Scientist: The target is the HTH luxR-type domain-containing protein from Patulibacter.

Target sequence: MEHLAFERATVSPDGIAELTRREREVLGLVATGCSNDEICQRLWISAKTLEHHMHRIYLKLGLAPSRSVHRRVVAARRWAAHEAIA

Starting nanobody, numbered sequentially: QVQLVESGGGLVQAGGSLRLSCTASGRTLSDYDPAWFRQAPGKEREFLATVTARGGRTYYMDSVKGRFTISRDKGKNTVYLQMDSLKPEDTAVYYCTAEDYYSSDGEYWGQGTQVTVSS

This is the structural model for those sequences.
């Protein structure tokens, strides 16, 4: 059971498996509705460091800058969907 | 406890190429996502490219996509940044970093190597 569940989770097409542990922690907090300031406080990182994590998260999830699509919201939705399956 | 040492920087004319190397010691990079950053004088550090530990996929910021190539040699515990079609705007200190895929121990950073592109 655990082996099969792990394999399905790690091959998800939503890109979550490409994220490092730290990137998943950041995205998880984004998905719970935390502000950037609160994320920085909880993870003991600077605003600059958080910006770098968000850039890498968006790149790994294939989320290009857009005037019509909010990447933060899309990323949060992918995380929530990933967690609902797990 | 990963120690990262960059090398390969130098002076090059616009249009030229350089290859930067980053060698890890203390631990292997097999479970880390290496990345390259740069910092030009008076500017903030800028993320450039990364390659993932899982899957080996490469990702680039638009400013360098098509000109720079990140790669790794697991046997030599080394990460490379091939920089082609260099511009004076690429002048900066280049940093190698590594972020553990499995743990939250933070990023490891090298001391940097200077790249200067003359026009």

Colleague: All structures and effects on binding here are computed, not measured in an experiment.

Scientist: The first round pairs T52S in the binder's CDR2 with Y101K in CDR3. What do the original residues touch?

Colleague: T52 grazes the target's E18 and K60. Y101 rests against target L19 and hydrogen-bonds to the backbone of A17 and R21. The pair is disfavored by the calculation. No reliable pose emerges, so neither mutation can be singled out.

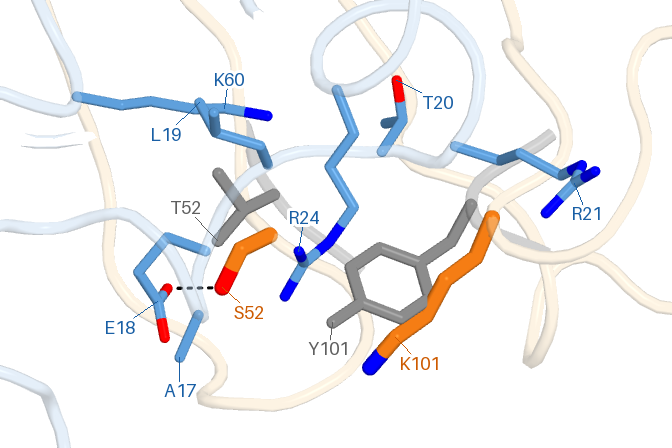
Y101K and T52S near target A17 to R21 and K60, with old side chains gray, new ones orange and target residues blue. Here and below, any dashes link polar atoms that lie close in one sampled model; the text follows the consensus of the predictions, so the two can differ.

Scientist: What about Y102Q with E107D, both in CDR3?

Colleague: Y102 brushes target R21, and E107 forms a salt bridge with target R56. The modelled interface deteriorates sharply, leaving no dependable pose. Aspartate keeps the charge with less reach, but whether that matters is unclear.

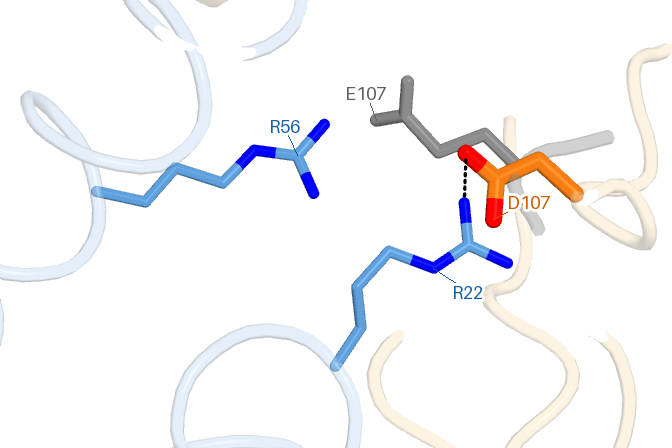
E107D beside target R22 and R56.

Scientist: And Y101F with S104Y?

Colleague: Y101 lies along the target's A17 to R21 stretch, while S104, also in CDR3, hydrogen-bonds to target E25. These mutations are expected to hurt badly. The binder's placement becomes uncertain; the missing hydroxyl at 101 or the added bulk at 104 could be responsible.

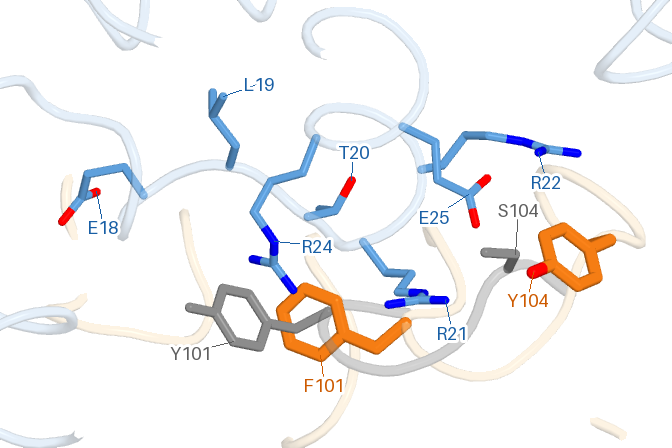
Y101F and S104Y, laid onto the earlier pose, near target L19, R21 and E25.

Scientist: How do D33Y, T52R and S103W fare?

Colleague: D33, in CDR1, sits against target T20 and pairs with K60, though it is also near the like-charged E23. T52 skims target E18 and K60, and S103 in CDR3 skims R21 and R22. The calculation strongly disfavors the set and finds no convincing pose. Larger side chains may crowd the interface, and the salt bridge loses its acid.

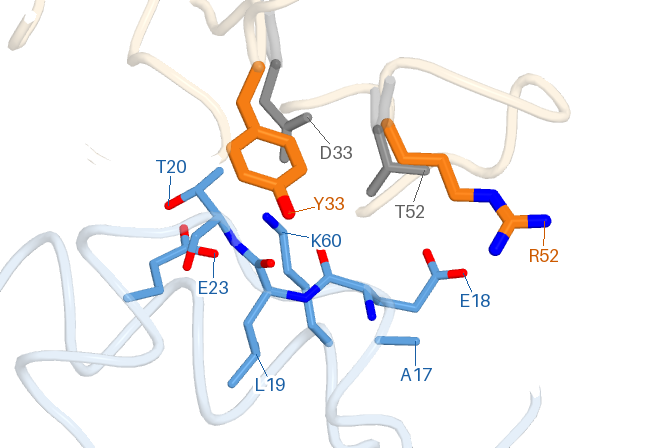
D33Y and T52R, laid onto the earlier pose, near target E18, T20 and K60.

Scientist: Next come P34W in CDR1 and E99D in CDR3.

Colleague: P34 has no steady contact with the target. E99 touches target T20 and forms a salt bridge with R56, close to the acidic E23. The modelled interface gets much worse, with no trustworthy pose. Replacing proline with tryptophan might reshape the loop, or the shorter acid might fit poorly.

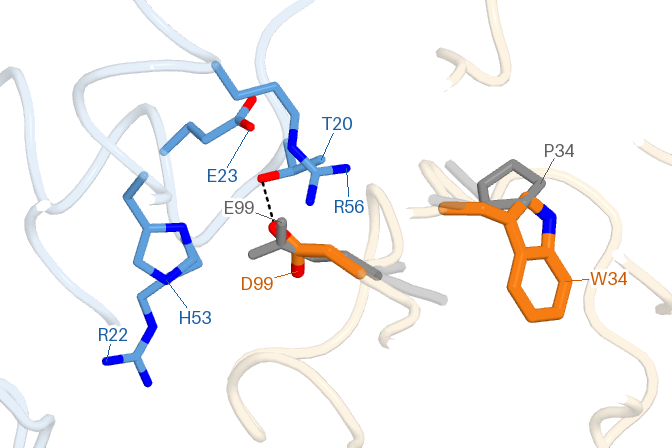
E99D and P34W near target T20, E23 and R56.

Scientist: What happens with D33N, Y59L and S103G?

Colleague: D33 pairs with target K60, and S103 lightly meets R21 and R22. The binder's Y59, in CDR2, hydrogen-bonds to target E18 and lies against L59 and K60. A large loss in binding is predicted, and the pose is unresolved. Asparagine lacks the charge and leucine lacks the hydroxyl, so both may weaken the hold around target E18 and K60.

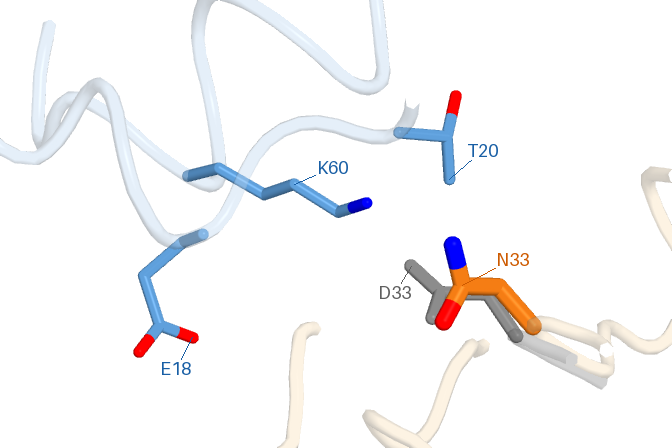
D33N, laid onto the earlier pose, near target E18, T20 and K60.

Scientist: Suppose D33Q, E99Q and Y102Q go in together.

Colleague: D33 and E99 pair with target K60 and R56, respectively, both near E23, and Y102 grazes R21. The combination is disfavored by the calculation, again without a reliable pose. Any relief from repulsion by target E23 may not offset the other changes.

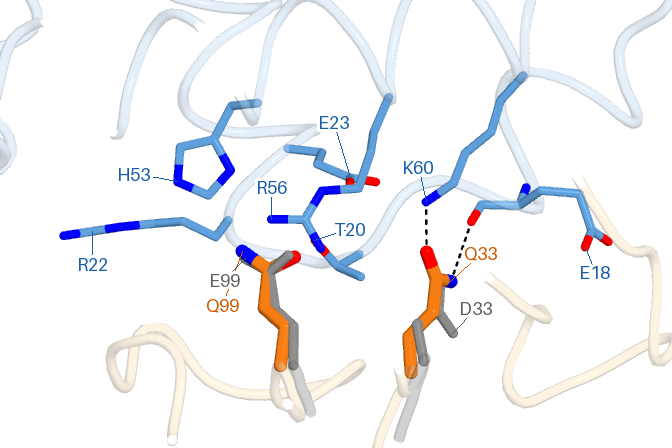
E99Q and D33Q near target E23, R56 and K60.

Scientist: What about S103D with S104A?

Colleague: S103 makes glancing contact with target R21 and R22, and S104 has its hydrogen bond to E25. The modelled interface improves, making this the incumbent. D103 only brushes target R21, but A104 settles against R22. The binder's D105 gains a salt bridge with R22, while E107 loses its own with R56. A small shift of CDR3 toward R22 may explain the gain, though neither mutation is tested alone.

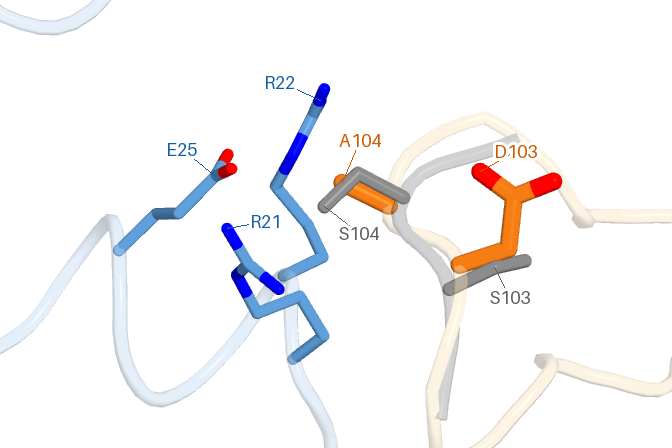
S104A and S103D beside target R21, R22 and E25.

Scientist: On that incumbent, what do R57D and Y101W do?

Colleague: R57, in CDR2, now has a salt bridge with target E18, and Y101 still lies against L19. The pair is expected to hurt greatly, and no credible pose appears. Charge reversal could repel target E18, and tryptophan may not fit where tyrosine does.

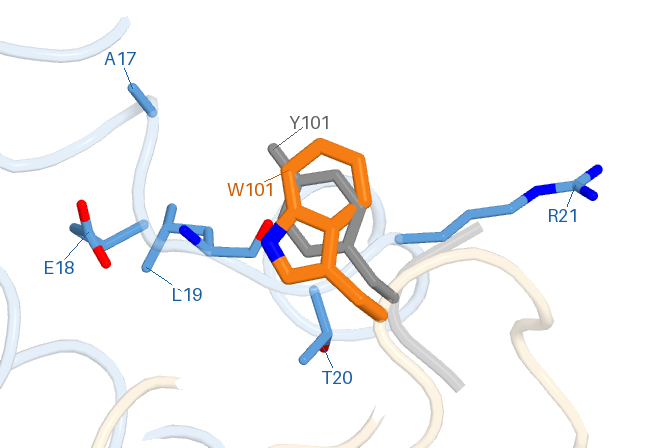
Y101W beside target A17 to R21.

Scientist: And Y101R with A104P?

Colleague: Y101 bonds to the target backbone at A17 and R21, and A104 touches R22. The calculation disfavors this pair. R101 hydrogen-bonds to the backbone of target A17, E18, L19 and R21, but approaches the like-charged K60. P104 nestles against target R21, R22 and E25, with a backbone hydrogen bond to R22. These contacts don't readily explain the decline.

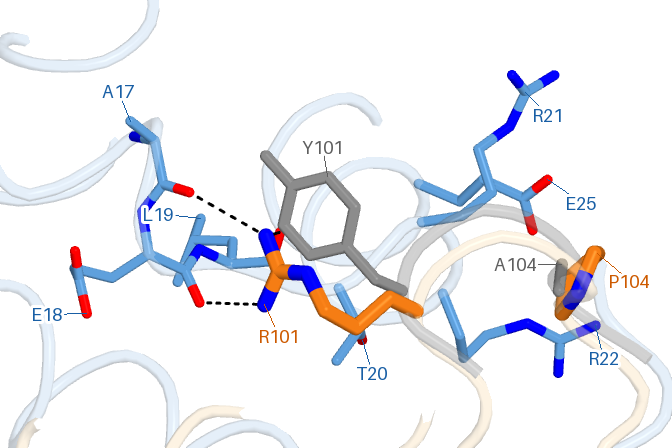
Y101R and A104P along target A17 to R22 and E25.

Scientist: How about T50S in CDR2, with Y102F and A104Y?

Colleague: T50 just reaches target K60, Y102 grazes R21, and A104 rests on R22. The modelled interface deteriorates. The binder shifts: S50 hydrogen-bonds to target R56, F102 meets T49, H52 and H53, and Y104 meets K48 and T49. Framework residues E44 and R45 lose contacts with target K48 and H52. The new arrangement seems a poor trade for the old.

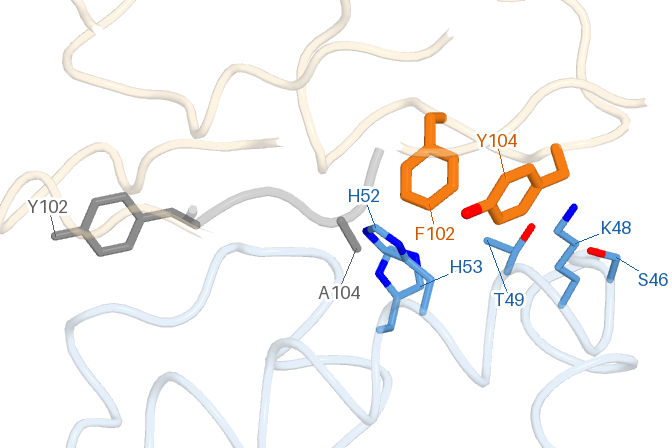
A104Y and Y102F near target K48, T49, H52 and H53, with the old binder laid onto the new pose.

Scientist: What if G55S in CDR2 accompanies Y101R?

Colleague: G55 has no lasting target contact, and Y101 has its usual place by target L19. This pair is favored by the calculation and becomes the incumbent. R101 again bonds along the target backbone from A17 to L19 and at R21. The binder's S55 and T52 now hydrogen-bond to target E18, and R54 touches A17, although R57 lets go of E18. Hydroxyls suit a carboxylate, so the rearranged CDR2 may contribute. Arginine makes the same contacts in the disfavored pairing with A104P, so its worth appears to depend on context.

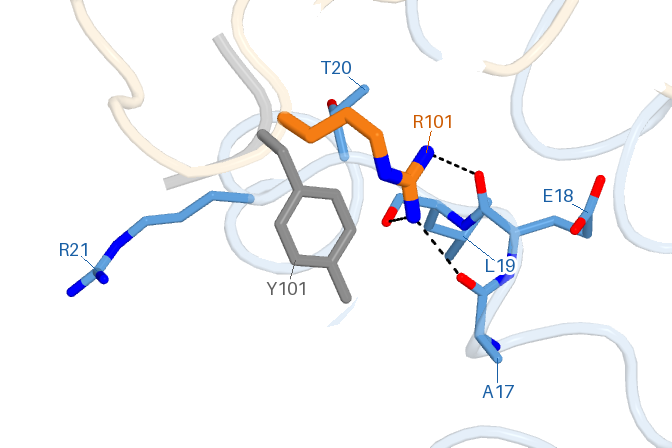
Y101R beside target A17, E18, L19 and R21.

Scientist: Then Y59S, R101M and D103W?

Colleague: The binder's Y59 spans target E18, L59 and K60, R101 holds the target backbone, and D103 skims R21. The set is expected to hurt severely, with no settled pose. Serine lacks tyrosine's reach and methionine's side chain cannot donate hydrogen bonds, either of which could contribute.

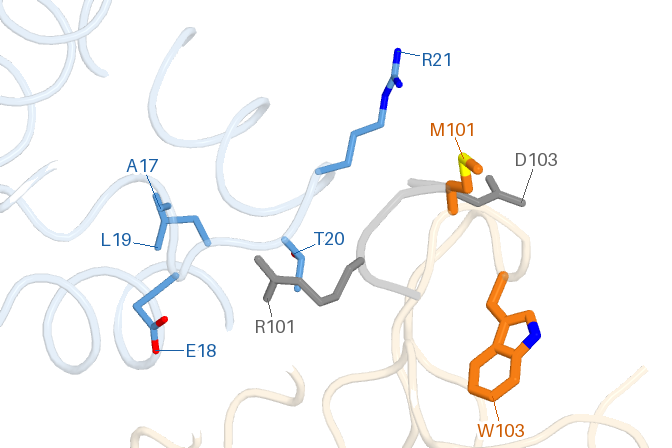
R101M and D103W, laid onto the earlier pose, near target A17 to R21.

Scientist: What about S55N with R101N?

Colleague: The binder's S55 bonds to target E18, and R101 to the backbone around it. The calculation heavily disfavors the pair and cannot place the binder with confidence. Asparagine can donate hydrogen bonds, but may be too short at 101 or awkwardly shaped at 55.

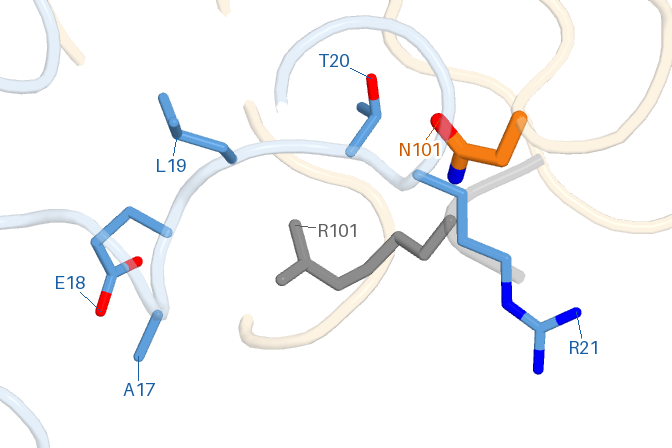
R101N beside target A17 to R21.

Scientist: And R54M, Y59Q and Y102E?

Colleague: The binder's R54 touches target A17, Y59 contacts E18, L59 and K60, and Y102 brushes R21. The modelled interface deteriorates markedly. In a shifted pose, M54 meets target V11 and E18, E102 still only grazes R21, and Q59 keeps just the contact with L59. The binder's D33 leaves target T20 and pairs with R56. Losing the tyrosine's hold on E18 and K60 may let the binder slide.

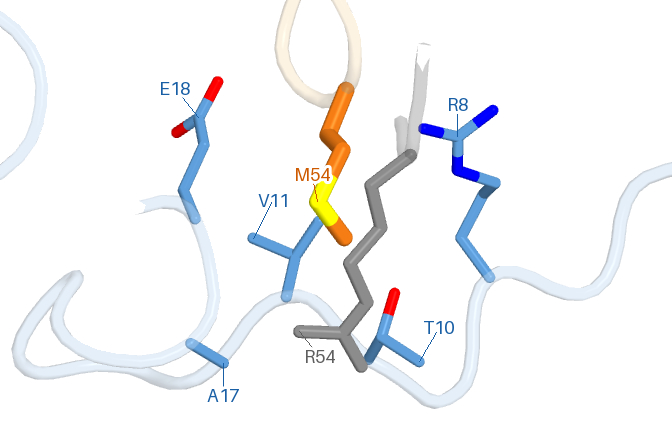
R54M near target V11, A17 and E18.

Scientist: What do S30D and D31N in CDR1 do alongside A104P?

Colleague: Neither S30 nor D31 steadily touches the target, while A104 lies against target R22. Predicted binding is essentially unchanged, so the incumbent stays. D30 and N31 make no steady contact either. P104 again fits against target R21, R22 and E25, but that broader contact brings no net gain here.

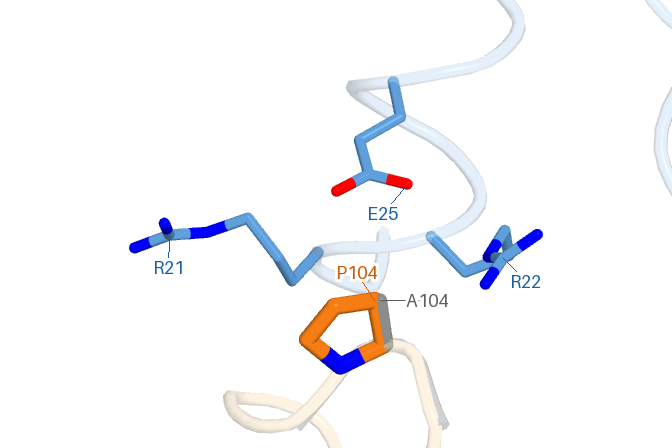
A104P beside target R21, R22 and E25.

Scientist: And D31N and A104P with E99F?

Colleague: D31 has no steady partner and A104 touches target R22. E99 hydrogen-bonds to target T20 and pairs with R56, but sits near E23. The set is expected to help, and it becomes the incumbent. F99 lies against target R56, and P104 repeats its contacts. An aromatic ring can pack against arginine without repelling E23, an advantage over the acid that the smaller glutamine may only partly share. Comparison with the previous round points toward E99F, though the absence of S30D also differs.

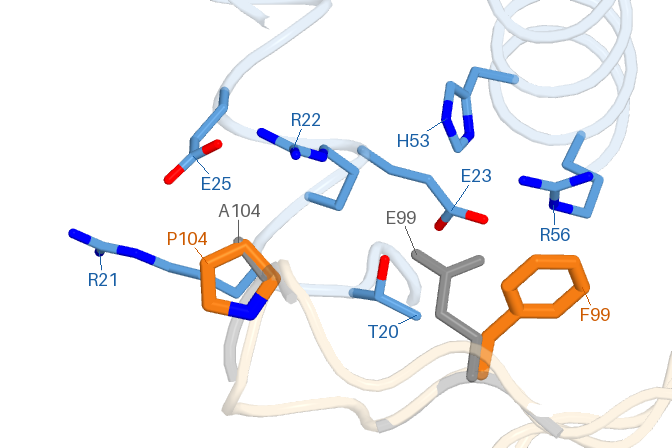
E99F and A104P near target T20, R22, E23 and R56.

Scientist: Which design is best overall?

Colleague: This incumbent, carrying D31N, G55S, E99F, Y101R, S103D and S104P. The calculation favors it strongly over the start, and its predicted interface is confident.

Final sequence: QVQLVESGGGLVQAGGSLRLSCTASGRTLSNYDPAWFRQAPGKEREFLATVTARSGRTYYMDSVKGRFTISRDKGKNTVYLQMDSLKPEDTAVYYCTAFDRYDPDGEYWGQGTQVTVSS

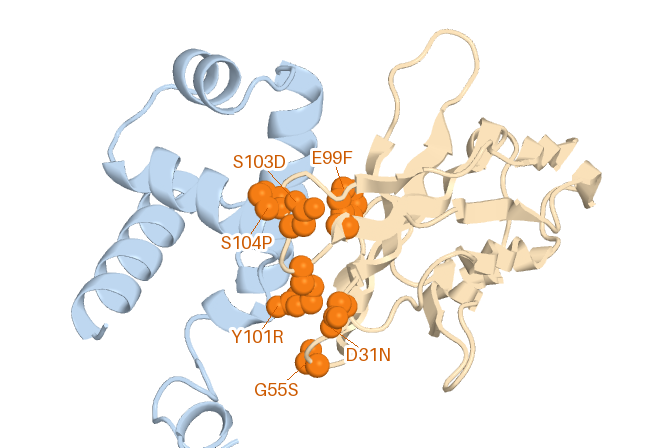
The final complex, with the target pale blue, the binder pale orange and side chains that differ from the start as orange spheres.

Scientist: So what does this target want from a binder?

Colleague: The predictions favor hydrogen-bond donors around target E18, supplied by the binder's T52, S55 and Y59, with R54 adding a salt bridge. In that setting, they favor a long donor, R101, along the target's A17 to R21 backbone. Target K60 pairs with the binder's acidic D33, and target R22 takes a compact residue at 104 beside the acidic D105. Target R56, near the acidic E23, appears to suit an aromatic at 99. The framework's F37, F47 and M61 cover the target helix from H52 to L59, while R45 bonds to H52 and E44 pairs with K48.

The predictions disfavor every set that replaces the binder's D33, Y59 or Y102, puts a large aromatic at 103 or 104, or gives 101 anything but tyrosine or arginine. Those mutations always come with others, so the cautions apply most firmly to the combinations.